Substitutions in a minibinder against CheX

A phenylalanine flanked by methionines, with acidic side chains nearby, marks this site on the chemotaxis protein CheX from Oryzihumus.

The target sequence, possibly one domain of the protein: MTLDPKDLAEIEEIARDVWSSLLGLEITVAQAPDACPEEVATAVVTVSGDAHGVVGVQTSGAGARAMAAAMFMMGADEVGEAEVADALGELTNVVGGNVKGLLPGSNRLSLPTVLDGGVEDPRDLTRPPLAEVFLSCDGEPVLIALYALAAVPSAATPERILS

The starting binder, a 76-residue minibinder: SARLRELLRHFFYVLKANVRKKFGAEFATDASYRDNPEVRAFSVEIGRKFGRMMGLSEAEIEEFLRMFREELRRRP

Folding the sequences together gives this model.
């Protein structure tokens, strides 16, 4: 599946709407960073049905903590790994649901998976993404990416009924 | 409204995190939000704070809290 420039602009608008509505934060288009942040936090959701793919949201460790603090209305000293995982998962679920709406046909969204570290997953997310949107929130990098679903079938992938 | 319903769905995530932090994970349940006086009072406090953060008017916050109480009543 190939996305055109119109689809990338729609993903940018989704990001602005989601960050505003869930976090009360502004997010802006950015250039791809010269180097990967030393610490990263990533979550993914699988889209299945007439389209097949994985939607990923990645940010820096500092970005993930700031996002969790905003989402849960907590001080920075109150945010731990559980809060970060929950917030990143919920954010990715909402982003993924909106991106699903851009895809053709009737599709379903999996539950979010929060990855330990970089983009490493049995769905082969080490391959280059099909599309990438680079953004910045309060000086921290954000990447929204669409990946191809690996050819290895999941025998028991749970389907999730969402909004 | 569709907006308030989506906010309510999101609010349950926010509430769970805050109740877990303040009272412990065993209290982050629908039964506690409904029936435990301290957790219930806290849930309303967090709901008002959430509503203000999301830009709801005071009237919309009262409607939102009513929707929250009704949803809890519906749950086991």

Nothing here is measured: the structures are predicted, and each effect on binding is a computational judgment of the modelled interface. The binder meets the target through helices 1 and 3. Each variant is made from the best design so far, the parent sequence, which stays in place unless a substitution is said to be kept.

The binder's Glu6 has no steady target contact, while Arg20 forms salt bridges with the target's Glu83 and Asp86. True or false: Glu6Arg with Arg20Phe changes predicted binding very little? False; it deteriorates sharply. No reliable pose emerges. Phenylalanine cannot pair with the acids, though either substitution could be responsible.

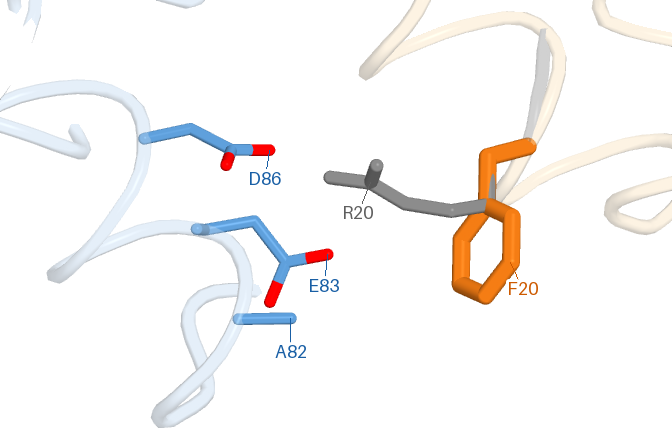
Arg20Phe, overlaid on the parent's pose, by the target's Glu83 and Asp86, with the old side chain gray, the new one orange and target residues blue. These views use one predicted model apiece and draw its polar contacts as dashes; the discussion ignores those that don't recur across predictions.

Met53, in helix 3, rests on the target's Met73. What is the predicted effect of Met53Arg? Positive, and the substitution is kept. Arginine still touches Met73, adds Ala70, and hydrogen-bonds to the target backbone at Leu23 and Ala70. Its long stem probably preserves packing while its tip supplies donors that methionine lacks. The binder's Lys49 also gains a bond to Met73's backbone.

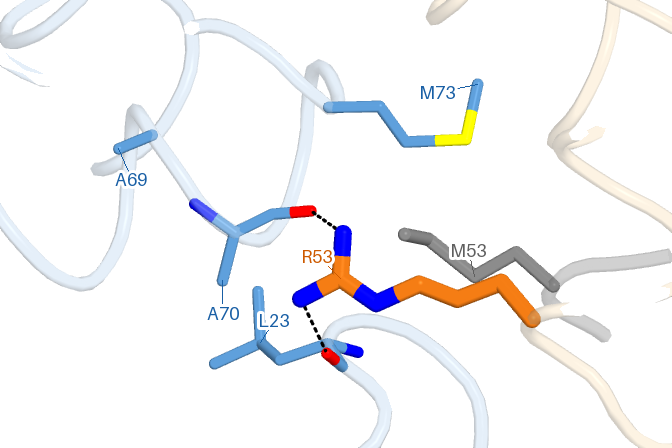
Met53Arg with the target's Leu23, Ala70 and Met73.

The binder's Phe50 also leans on the target's Met73. Is Phe50Glu worth pursuing? No, it is predicted to bind far worse. Glutamate hardly reaches Met73, and a charge is likely a poor replacement for a ring beside this greasy side chain.

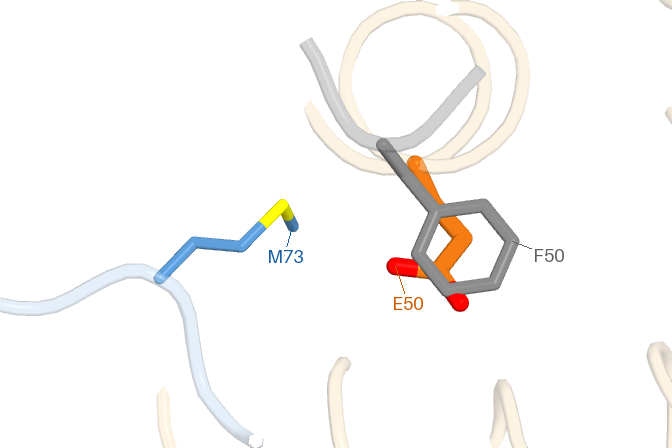
Phe50Glu with the target's Met73.

Ala17 touches the target's Phe72; Lys21 lies against Met74, bonds to Glu78's backbone and pairs with Glu83. Can Ala17Ile with Lys21Tyr out-bind the parent sequence? No, it falls far short in the prediction. The pose shifts, with isoleucine on the target's Leu22, Met71 and Phe72, and tyrosine on Phe72 and hydrogen-bonded to Glu83. The lost salt bridge may outweigh the added packing, but the two substitutions are not separated.

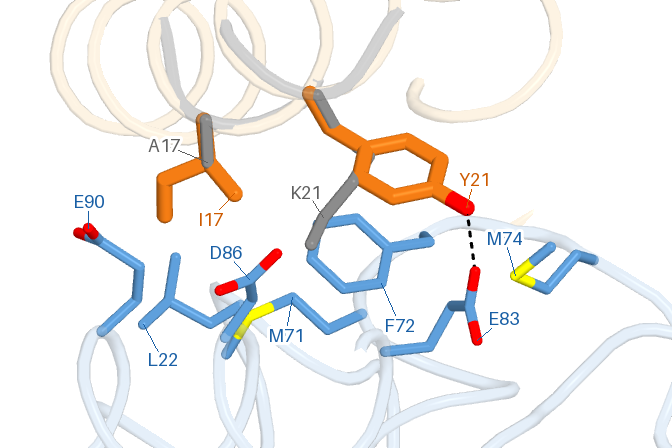
Lys21Tyr and Ala17Ile near the target's Phe72 and Glu83, with the old binder overlaid on the new pose.

Lys21 pairs with the target's Glu83, and Phe50 sits on Met73. How does predicted binding shift, if at all, with Lys21Glu and Phe50Tyr? It shifts downward. Tyrosine retains the Met73 contact, while glutamate loses the salt bridge and approaches the target's Glu78, making repulsion a plausible cause.

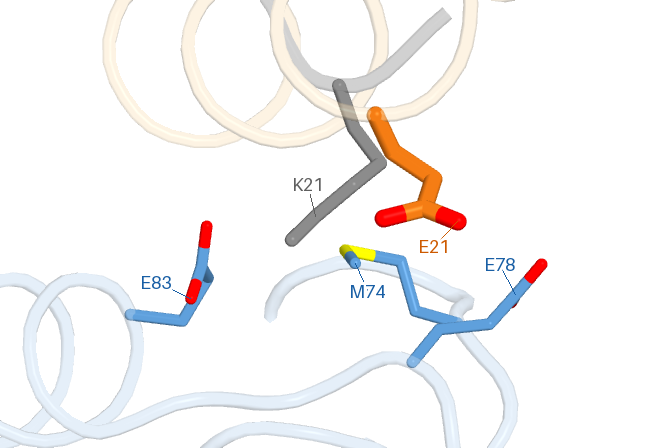
Lys21Glu with the target's Met74, Glu78 and Glu83.

His10, in helix 1, nestles against the target's Leu22 and Met71. True or false: His10Ile leaves predicted binding about the same? False; it deteriorates. Isoleucine holds only Leu22, so the flat ring may span this patch better than a branched chain.

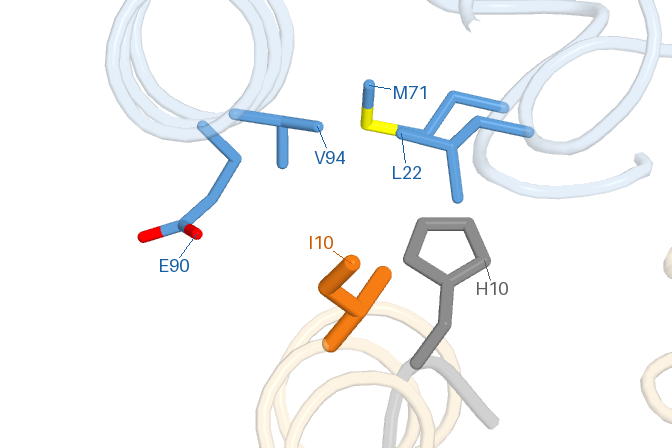
His10Ile with the target's Leu22 and Met71.

The binder's Asn18 hydrogen-bonds to the backbone of the target's Phe72. What does Asn18Leu do to predicted binding? Harm. Leucine reaches the target's Met74 but cannot make the bond, and the binder's Arg20 loses its pairing with Glu83. The new packing seems too little compensation.

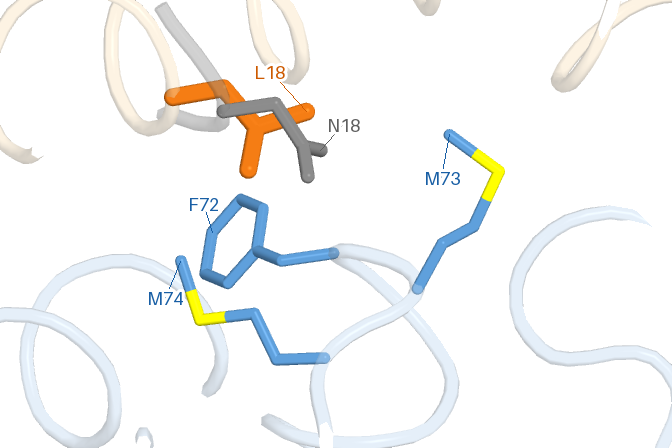
Asn18Leu with the target's Phe72, Met73 and Met74.

Is Lys21Glu worth pursuing alone, given lysine's contacts with the target's Met74, Glu78 and Glu83? No, predicted binding is far worse. Only the Met74 contact survives, and like charges again meet at Glu78, suggesting that this acidic corner rejects another acid. The contacts do not explain the milder loss when Phe50Tyr is also present.

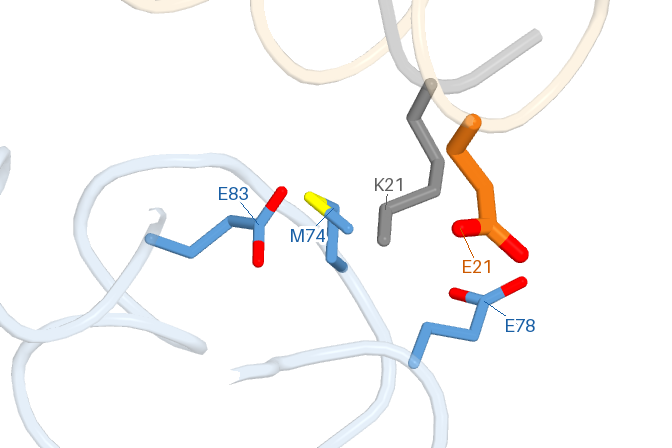
Lys21Glu alone, by the target's Met74, Glu78 and Glu83.

Arg20 bridges the target's Glu83 and Asp86. Can Arg20Met out-bind the parent sequence? No, its computed binding falls short. Methionine finds no lasting partner, presumably because length without charge offers these acids little.

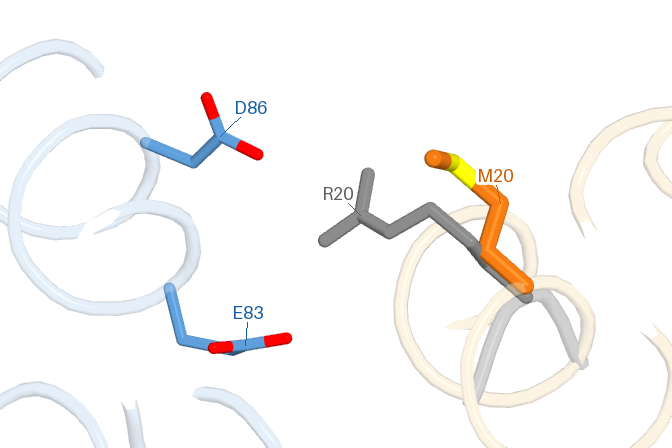
Arg20Met with the target's Glu83 and Asp86.

Asn18 bonds to the target backbone at Phe72, and Ile46, in helix 3, grazes Met73. Which way, if any, does predicted binding move with Asn18Asp and Ile46Thr? Steeply downward. The binder has no dependable pose. Aspartate lacks asparagine's hydrogen-bond donor and threonine is less hydrophobic than isoleucine; either could matter.

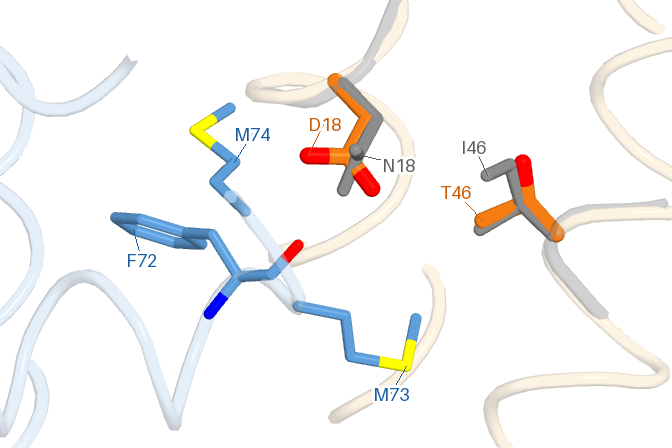
Asn18Asp and Ile46Thr, overlaid on the parent's pose, by the target's Phe72, Met73 and Met74.

Lys21 offers its positive charge to the target's Glu83. True or false: Lys21Arg makes little difference to predicted binding? False; it weakens. Arginine retains the target's Met74 and the Glu78 backbone bond but misses Glu83. The placement of the charge apparently matters as well as its sign.

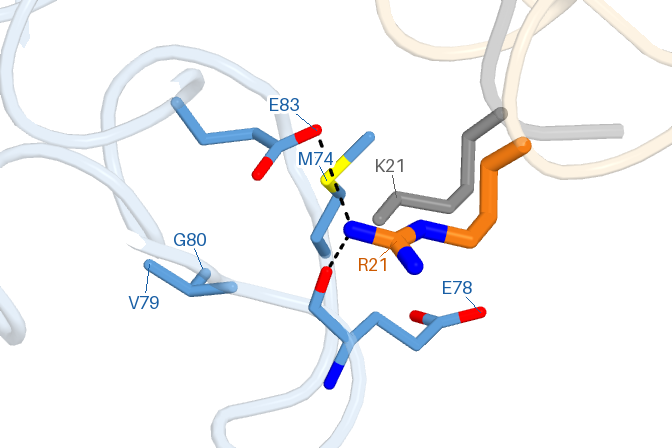
Lys21Arg with the target's Met74, Glu78 and Glu83.

His10 covers the target's Leu22 and Met71. What is the prediction for the effect of His10Ala? Negative. Alanine keeps neither contact, which, as with isoleucine, suggests that covering both is useful in this pose.

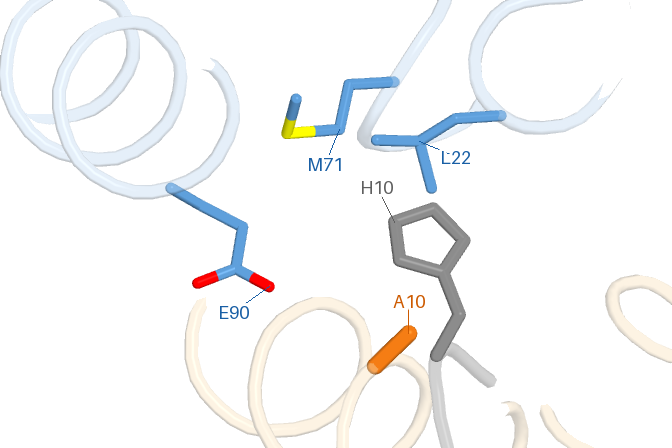
His10Ala with the target's Leu22 and Met71.

Ala17 meets the target's Phe72, and Arg20 pairs with Glu83 and Asp86. Is Ala17Met with Arg20Lys worth pursuing? No, it is expected to bind much worse. Methionine touches Phe72 and Glu83, while lysine makes no steady contact. It may lack arginine's reach, though methionine could share the blame.

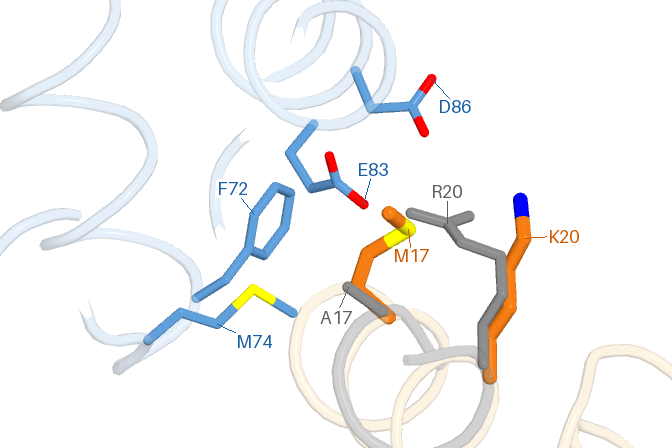
Ala17Met and Arg20Lys with the target's Phe72, Glu83 and Asp86.

The binder's Val14 sits against the target's Phe72. Can Val14Phe beat the parent sequence? No, predicted binding falls well short. The ring touches both Phe72 and Met73, but the binder's His10 loses Met71, Tyr13 loses Phe72 and Lys21 loses its salt bridge. The bulk probably pushes neighbors out of place.

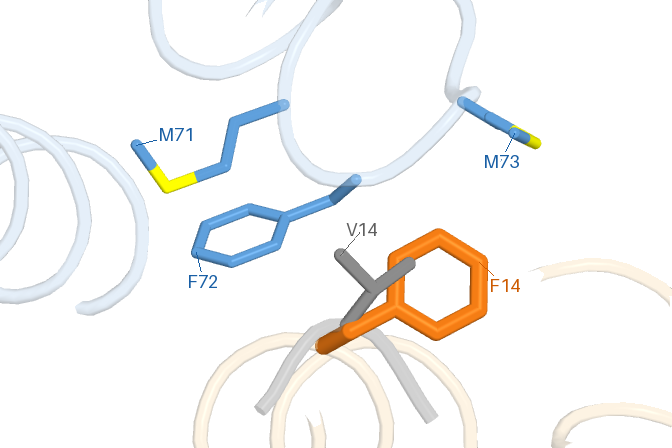
Val14Phe with the target's Met71, Phe72 and Met73.

Asn18 supplies a hydrogen bond to the target backbone at Phe72. How does modelled binding respond to Asn18Trp? It drops a long way. Tryptophan preserves that bond and adds the target's Met74, so its contacts do not explain the loss. Together with leucine, it hints that this position prefers something both small and polar.

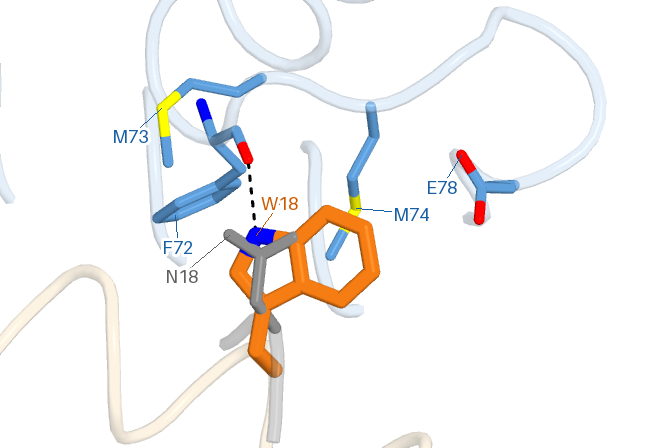
Asn18Trp with the target's Phe72, Met73 and Met74.

Lys49, in helix 3, lies along the target's Met73 and bonds to its backbone. True or false: Lys49Ile scarcely alters predicted binding? False; it declines. Isoleucine retains the packing but has no side-chain donor, which may account for the difference.

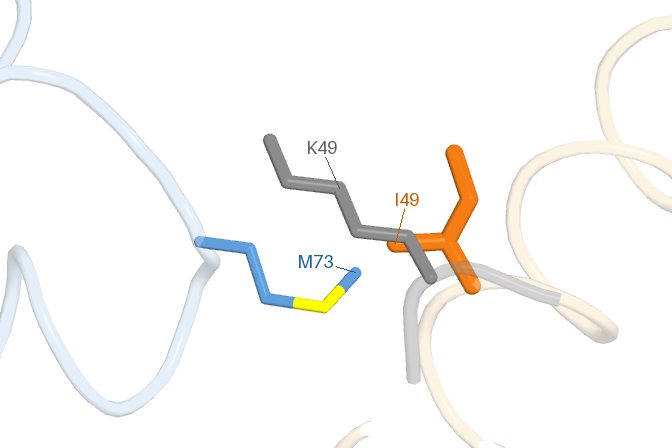
Lys49Ile with the target's Met73.

Lys49 and Arg53 both touch the target's Met73, and between them bond to its backbone and those of Leu23 and Ala70. What is the predicted effect of Lys49Leu with Arg53Gln? Negative, and strongly so. No trustworthy pose is found. Removing both long donors may unmoor helix 3, though their shares are unknown.

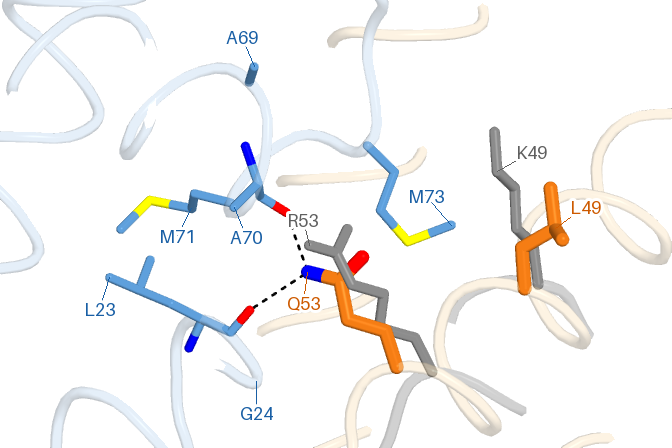
Arg53Gln and Lys49Leu with the target's Leu23, Ala70 and Met73.

Tyr13, in helix 1, touches the target's Phe72, Asp86 and Glu90 and bonds to Asp86's backbone. Is Tyr13Ile worth pursuing? Yes, it is predicted to bind far better, and it is kept. Isoleucine retains only Phe72 and Glu90. The binder's Arg53 trades packing on Ala70 for Leu23, while Phe50's contact and Lys49's bond with Met73 lapse. The contacts alone do not explain the gain; perhaps a compact side chain lets the helix seat more comfortably.

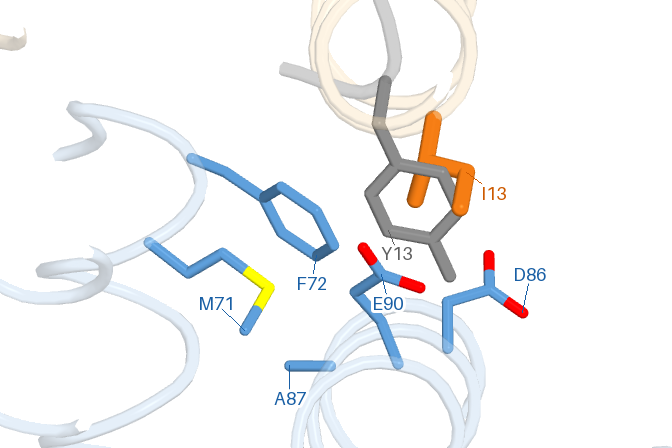
Tyr13Ile with the target's Phe72, Asp86 and Glu90.

Glu6 has no regular partner, and Ala17 touches the target's Phe72. Can Glu6His with Ala17Leu out-bind the parent sequence? Yes, in the prediction it can, and both are kept. The pose shifts: histidine hydrogen-bonds to the target's Asp17, and leucine lies against Met71, Phe72 and Glu90. The binder's Leu7 and His10 gain the target's Ser21, while Arg9 and His10 lose their bonds to Glu90 and His10 leaves Met71. Replacing an acid near Asp17 and filling space beside Phe72 could both help, but neither is tested alone.

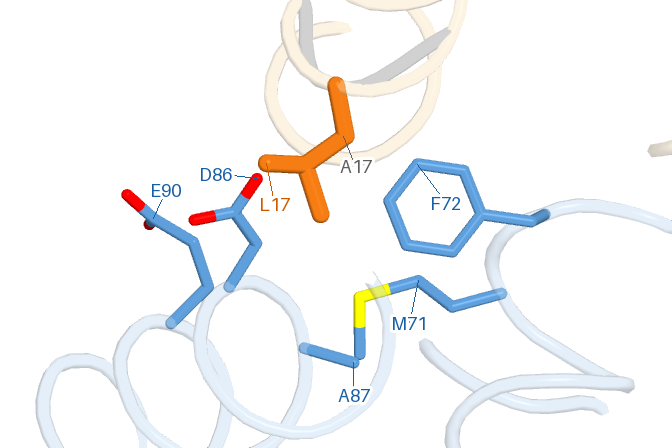
Ala17Leu by the target's Met71, Phe72 and Glu90, with the old binder overlaid on the new pose.

The best design overall carries Glu6His, Tyr13Ile, Ala17Leu and Met53Arg. Its interface is modelled with confidence, and it is predicted to bind far better than the starting binder.

Its sequence: SARLRHLLRHFFIVLKLNVRKKFGAEFATDASYRDNPEVRAFSVEIGRKFGRRMGLSEAEIEEFLRMFREELRRRP

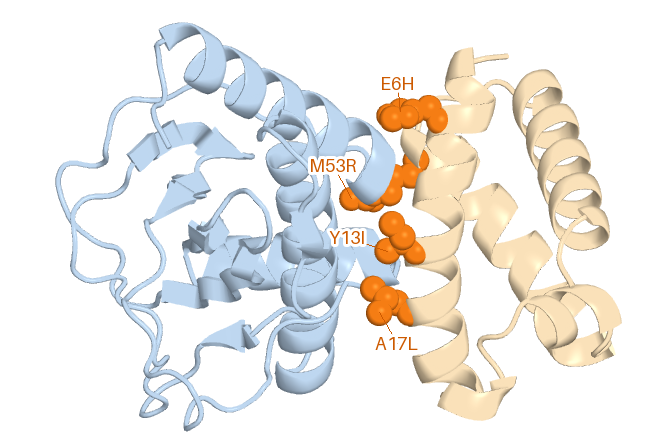
The final complex, with the target pale blue, the binder pale orange and side chains that differ from the start as orange spheres.

What does this target want from a binder? The predictions favor aliphatic side chains at binder positions 13 and 17, over the target's Leu22, Met71, Phe72 and Glu90, with a modest one at 14. Histidine suits position 10, beside the target's Ser21 and Leu22, and possibly position 6, beside Asp17. On helix 3, Ile46, Lys49 and an aromatic ring at 50 surround the target's Met73, while Met54 covers Ser21 through Gly24.

The predictions also favor well-placed polar groups: Asn18 and Arg53 for the target backbone, and Lys21 for its Glu83. Arg20 is favored in the earlier pose, although in the final one it has no steady contact and the binder's Lys16 pairs with Glu90. They disfavor acids at binder positions 21 and 50, large rings at 14 and 18, and trading a backbone hydrogen bond at 18 or 49 for hydrophobic packing alone.